Binder variants against ribosomal RNA large subunit methyltransferase H

The target was ribosomal RNA large subunit methyltransferase H from Bacillota, possibly a single domain of it, and the starting design was a helical minibinder of 85 residues.

Target sequence: MMKFEIYILQKKSQDPKTYQEAMGEYLKRLGAYAKVSVVYKKNAKQVEKILKEPGEHYHILPGRDSMTSPGLAQLINESSVQGISKFHFYIGDLGSEEAKPFHVSSFTQSGSLAGTIILEQIYRAYRILNHQPYHK

Starting design: SALVDAAERLGLSEGLVGFIAFYLGLLADERNARERLRRFRRFKRAAEALALPSLTPAEQRLLRRGLEAVERRYEREARRSPDSQ

Co-folded model of the target and the binder:
């Protein structure tokens, strides 16, 4: 089963309850497809060793060519075929280029909003991989 | 919904549009109309605090109109409910 770990590099108390509630619901629904977690870290120093772990490492950044759900579904499938079992997503100031850029929108977003967006994209990607309609 | 339509018209990412639609679906499951309005207003405040400052004034106006349209609908539903106290 594929693992996704989302690291939010800020204090949890800075996140609105609305986004935290949404992330919780996504995590429940994703449990049918994958092992997904959201972890708050104080800063980039707390993920230095994590950046060395096997698997894919992506830094969530603003960018004009945002990832699409079919694109993410293909990425997950191709990675699985290659024997990759874990994705790491970093939200916030990472201070290095060790992780590949991953674009979820064209503008800068807070940690919890970026977290909800990546969880939505992962959830939609798994609905595509399982040939199930998702609300549009 | 007027909010999802506004988000699509703005060219917001598929993920962000999907999140908005997802959260509105959670609110649709809330059967207490007053609580649905209260939860939407909390969402609206969070969106205004975190998302709107990153947008141009024209984009802000369009998104705000969508937020207000949903709020007005929920306000009407809350006024019609006997349990809206």

All structures and effects on binding described here were computed from predictions of the interface, and none was measured.

The binder met the target mainly through helices 2 and 3. At the entrance to helix 2, its Ser13 and Glu14 hydrogen-bonded to target Val104 and Ser69, respectively. Further along, its Leu16, Phe19, Phe22, Tyr23 and Leu26 lay across a target surface that included Phe107, Ile117, Tyr19 and Glu25. Helix 3 added a salt bridge from binder Arg42 to target Glu21 and rested against target Thr18, Tyr19 and Phe107. This design was the first reference, meaning the best design so far, from which each variant was made and against which it was judged.

1. The edit under evaluation was F19Y, and the result was predicted to be a far looser binder than the reference. Binder Phe19, on helix 2, had nestled among target Tyr19, Ala22, Leu113 and Thr116. The variant could not be placed reliably on the target, suggesting that this largely nonpolar pocket had little room for an added hydroxyl.

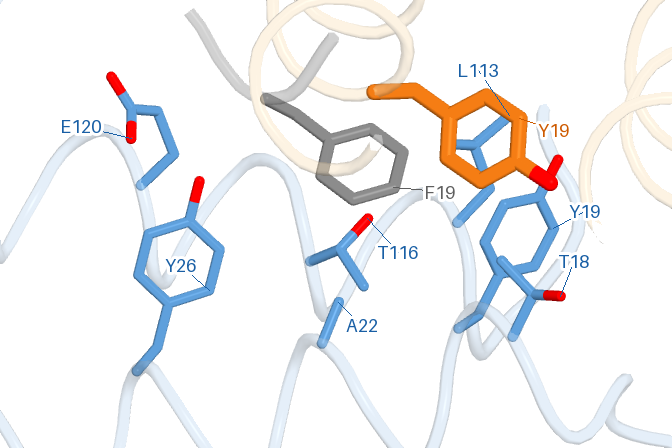
F19Y laid onto the reference pose, with the old side chain gray, the new one orange and target residues, including Tyr19, Ala22, Leu113 and Thr116, blue. These views use one predicted model apiece and draw its polar contacts as dashes; the discussion ignores those that don't recur across predictions.

2. As for F22D, the binder ended up with much worse predicted binding. The ring of binder Phe22, on helix 2, had lain against target Glu25, Tyr26 and Arg29, and no dependable arrangement emerged without it. Aspartate probably covered too little of that surface while bringing a negative charge near target Glu25.

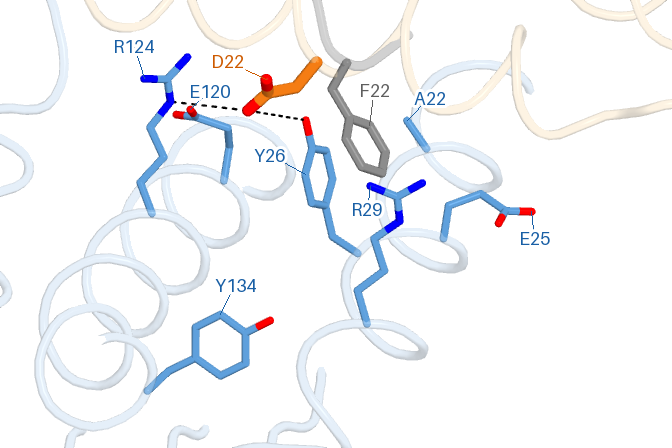
F22D beside target Glu25, Tyr26 and Arg29.

3. Swapping in L26K/A51G/L55I left a far weaker binder in the prediction, with its position uncertain. Binder Leu26 on helix 2 had leaned on target Glu25, binder Ala51 on helix 3 had grazed target Phe107, and binder Leu55, in a loop, had made no lasting contact. Lysine might have been repelled by nearby target Arg29, or glycine might have loosened helix 3, but neither edit was tested alone.

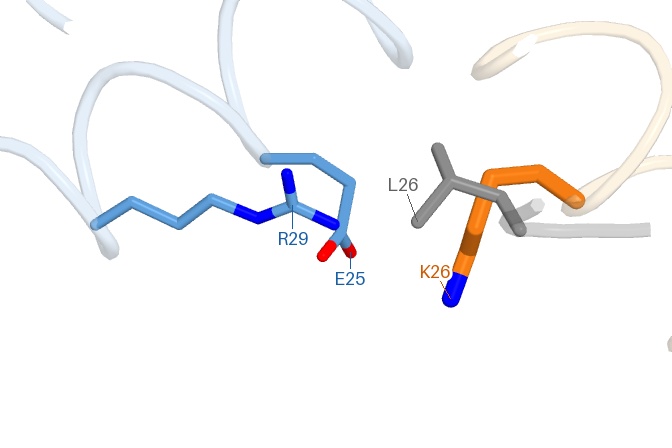
L26K beside target Glu25 and Arg29.

4. The sequence containing A47D was predicted to bind much more loosely. Binder Ala47, on helix 3, had only brushed target Tyr19, yet the variant had no trustworthy docked position. A carboxylate is costly to shield from water, which may explain why so light a contact was so sensitive.

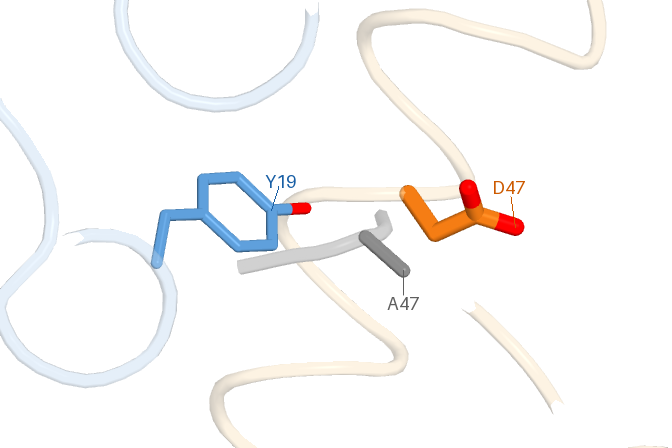
A47D beside target Tyr19.

5. Modelled engagement of the target by the G15I variant waned sharply. Binder Gly15, on helix 2, had sat just within reach of target Ile117, Glu120 and Gln121. With isoleucine the complex was poorly defined, probably because a branched side chain did not fit where the helix approached the target closely.

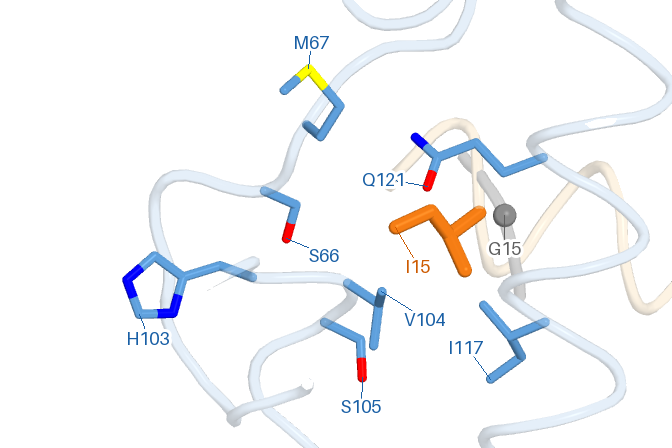
G15I among target residues including Val104, Ile117 and Gln121.

6. The combination evaluated was L16F/R42L/A47W, and it was predicted to bind about as tightly as the reference. On helix 2, binder Phe16 kept leucine's contacts with target Phe107 and Ile117 and also reached Leu113. On helix 3, binder Trp47 gained a backbone hydrogen bond with target Tyr19, but binder Leu42 gave up the salt bridge to target Glu21. Binder Phe43 and Leu50 also lost their packing with target Thr18 and Ser110, respectively. Gains and losses may have cancelled, and the starting design remained the reference.

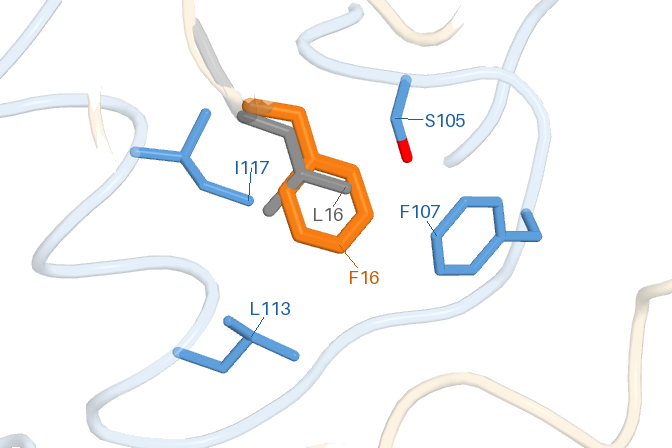
L16F beside target Phe107, Leu113 and Ile117.

7. As for L12F, the design ended up binding better in the prediction. Binder Leu12, in the loop before helix 2, had only skimmed target Phe107, whereas phenylalanine settled against it. Contact between the aromatic rings apparently outweighed the loss of packing between binder Ser13 and target Ser105. This variant became the reference.

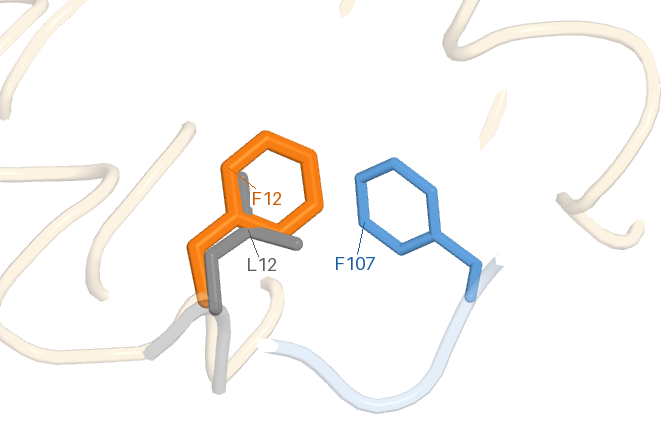
L12F beside target Phe107.

8. Introducing A47I/S54A/R80A made for a stronger predicted binder, and all three edits were carried forward. On helix 3, binder Ile47 still only brushed target Tyr19, and binder Ala54 lay against target Phe107 as serine had. Binder position 80, on helix 4, stayed out of steady contact. Binder Ser13 regained target Ser105, while binder Phe19, Ala46 and Leu50 each shed some packing. Alanine may have suited both the helix and its aromatic neighbour better than serine, but the contacts did not single out a cause.

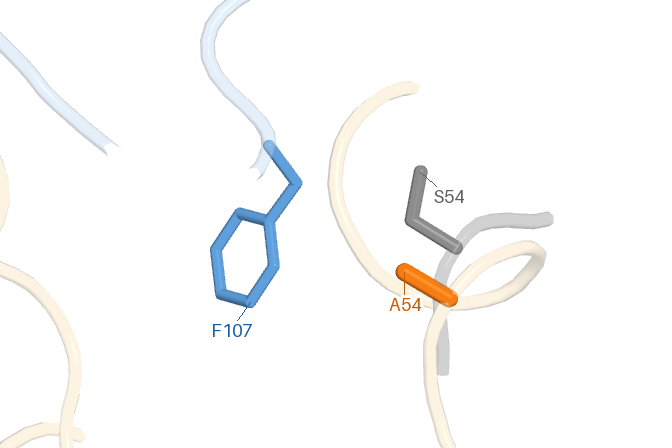
S54A beside target Phe107.

9. The sequence carrying F22Y/L26K/F43T was computed to bind far more loosely and could not be docked with confidence. Binder Phe22 and Leu26 had together covered the patch around target Glu25, and binder Phe43, on helix 3, had met target Thr18. All three edits made hydrophobic contact residues more polar, a plausible cause, although their separate shares were unknown.

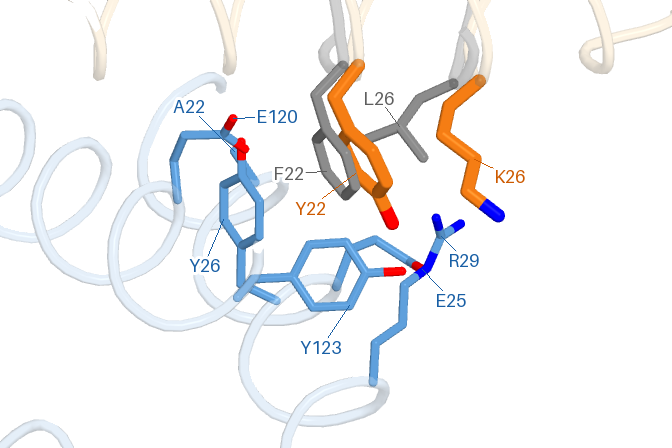
F22Y/L26K laid onto the reference pose, near target Glu25, Tyr26 and Arg29.

10. Predicted engagement by the A51T variant persisted essentially unchanged. Binder Ala51 had no steady contact in this reference, and threonine extended from helix 3 to meet target Phe107. The added contact brought no evident benefit, and the edit was not kept.

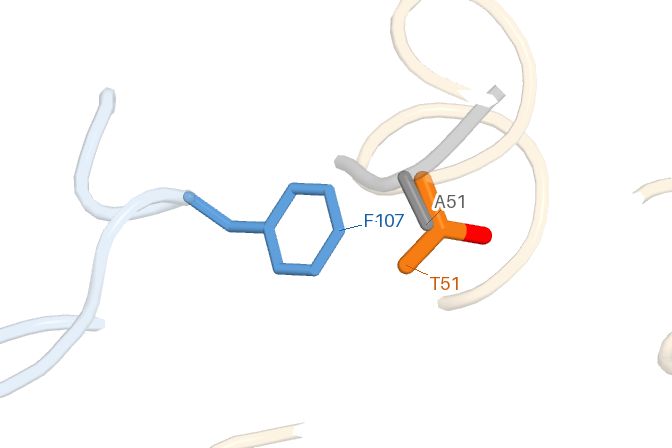
A51T beside target Phe107.

11. Under evaluation next was F12V/E14R/A54E, which gave a looser predicted binder than the reference. Binder Val12 no longer reached target Phe107, and binder Glu54 traded contact with that ring for a hydrogen bond to target Ser106. Binder Arg14 lost glutamate's hydrogen bonds to target Ser69 and its salt bridge to target Arg124, as might follow from a charge reversal. Binder Ser13 also let go of the target Val104 backbone. Any of these losses could have contributed.

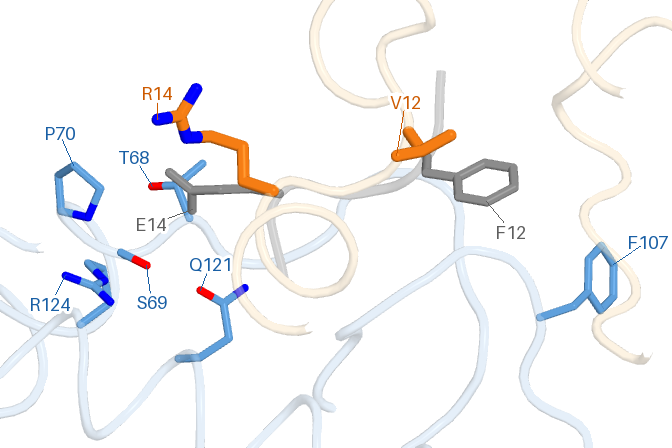
F12V/E14R with target residues including Ser69, Phe107 and Arg124.

12. As for R9A, the design was expected to bind about as well as before. Binder position 9, on helix 1, had no stable target contact with either side chain, which probably explained the indifference. Packing between binder Ser13 and target Ser105 disappeared at no apparent cost, and the reference stood.

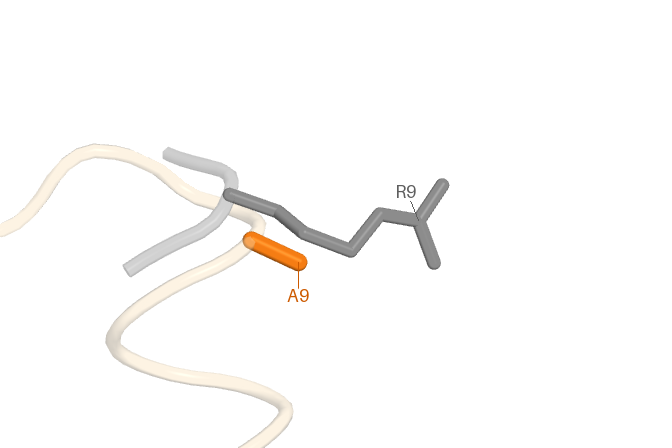
R9A, with no target residue close enough to be drawn.

13. Swapping in F12I/L16K/R39Y left predicted binding far weaker, with no reliable placement. Binder Phe12 and Leu16 had both pressed against target Phe107, and binder Arg39, on helix 3, had formed a salt bridge with target Glu21. Burying lysine in a hydrophobic patch was a likely penalty, though losing the aromatic ring or the charge pair could also have mattered.

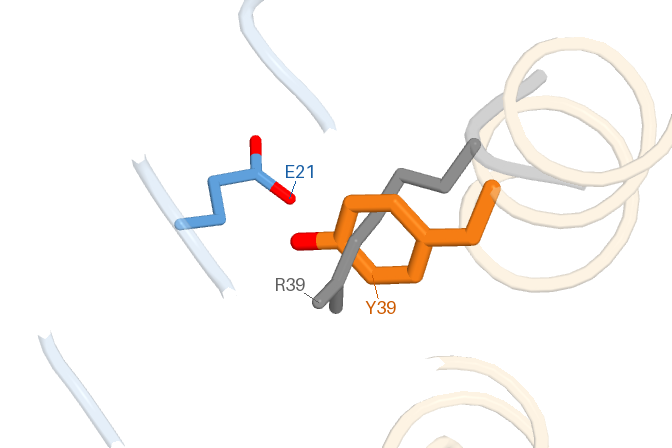
R39Y laid onto the reference pose, beside target Glu21.

14. The sequence containing L50A was predicted to bind far more tightly and became the reference. Binder Leu50, on helix 3, had rested against target Phe107 and Leu113, whereas alanine made only glancing contact with them and with target Tyr19. Binder Phe19 recovered its packing with target Leu113, while binder Ser13 lost target Ser105. Leucine may have crowded the interface, so that trimming it let helix 2 seat better.

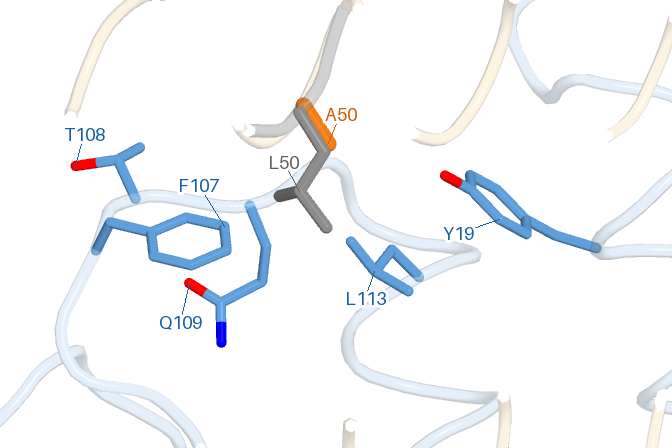
L50A near target Tyr19, Phe107 and Leu113.

15. Computed engagement by the E14R/F22Y/Y23N variant fell steeply, leaving no convincing bound arrangement. Along helix 2, binder Glu14 had hydrogen-bonded to target Ser69, binder Phe22 had covered target Glu25, Tyr26 and Arg29, and binder Tyr23 had touched target Thr18 and hydrogen-bonded to Glu21. Disturbing all these sites together probably undermined the helix's fit. E14R and F22Y had each appeared in an earlier unfavorable combination, but never alone.

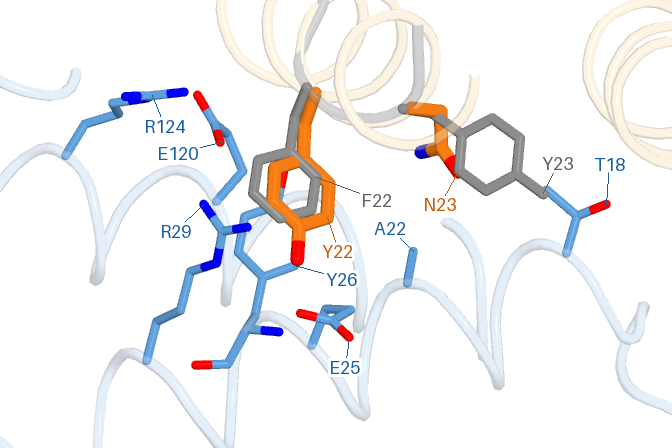
F22Y/Y23N laid onto the reference pose, near target Thr18, Glu25, Tyr26 and Arg29.

16. The edit evaluated was F40Y, and the result was predicted to be about as tight a binder as the reference. Although it lay on helix 3, binder position 40 made no sustained target contact with either ring. The hydroxyl was presumably tolerated because it stayed outside the interface, and the edit was not retained.

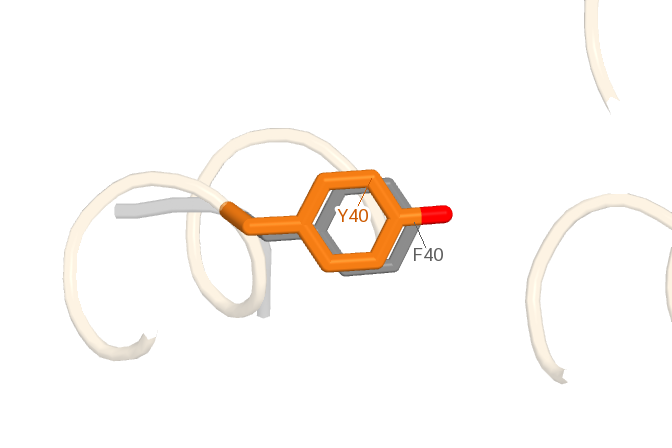
F40Y, with no target residue near enough to be shown.

17. As for A51T/R64L/R73E, predicted binding ended up about where it had been, and the reference was kept. Binder Thr51 again settled against target Phe107, which alanine had only grazed. Binder positions 64 and 73, on helix 4, had no regular target contact before or after, which may be why changing their charges mattered little.

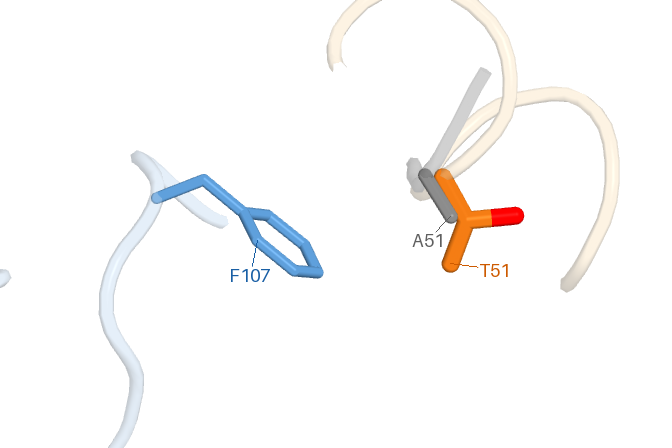
A51T next to target Phe107.

The best design overall carried L12F/A47I/L50A/S54A/R80A. It was predicted to bind far better than the starting design, with a confidently modelled interface.

Final design: SALVDAAERLGFSEGLVGFIAFYLGLLADERNARERLRRFRRFKRAIEAAALPALTPAEQRLLRRGLEAVERRYEREARASPDSQ

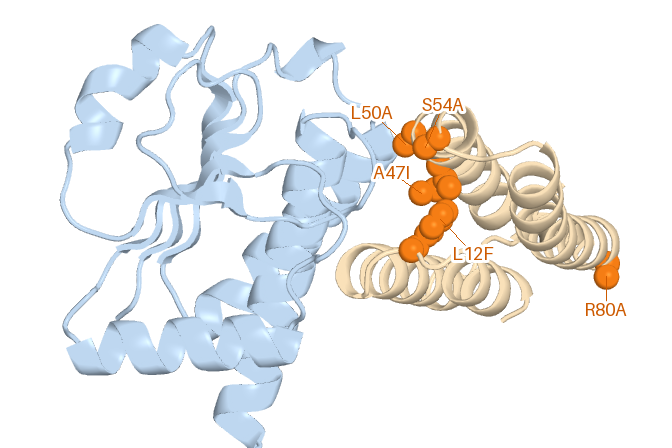
The whole final complex, with the target pale blue, the binder pale orange and side chains that differ from the start as orange spheres.

The predictions favored a binder whose helix 2 presented a hydrophobic face: Phe19 in the pocket formed by target Tyr19, Ala22, Leu113 and Thr116, Phe22 over target Glu25, Tyr26 and Arg29, and a small Gly15 where space seemed tight. Around target Phe107, they favored an aromatic ring at binder position 12, a nonpolar residue at 16 and alanine in place of leucine at 50. Binder Ile47 and Ala54 were supported only as part of a combination.

Polar contacts flanked this core in the best design, joining binder Ser13 to the target Val104 backbone, binder Glu14 to target Ser69, and binder Tyr23 and Arg39 to target Glu21. Binder Leu26 and Phe43 added nonpolar cover for target Glu25 and Thr18.

On the binder, the predictions argued most clearly against a hydroxyl on the ring at 19, aspartate at 22 or 47, and bulk at 15. Combined edits also cast suspicion on positive charge at 14, 16 or 26 and on tyrosine at 22. Overall, they favored close nonpolar fit over simply adding contact.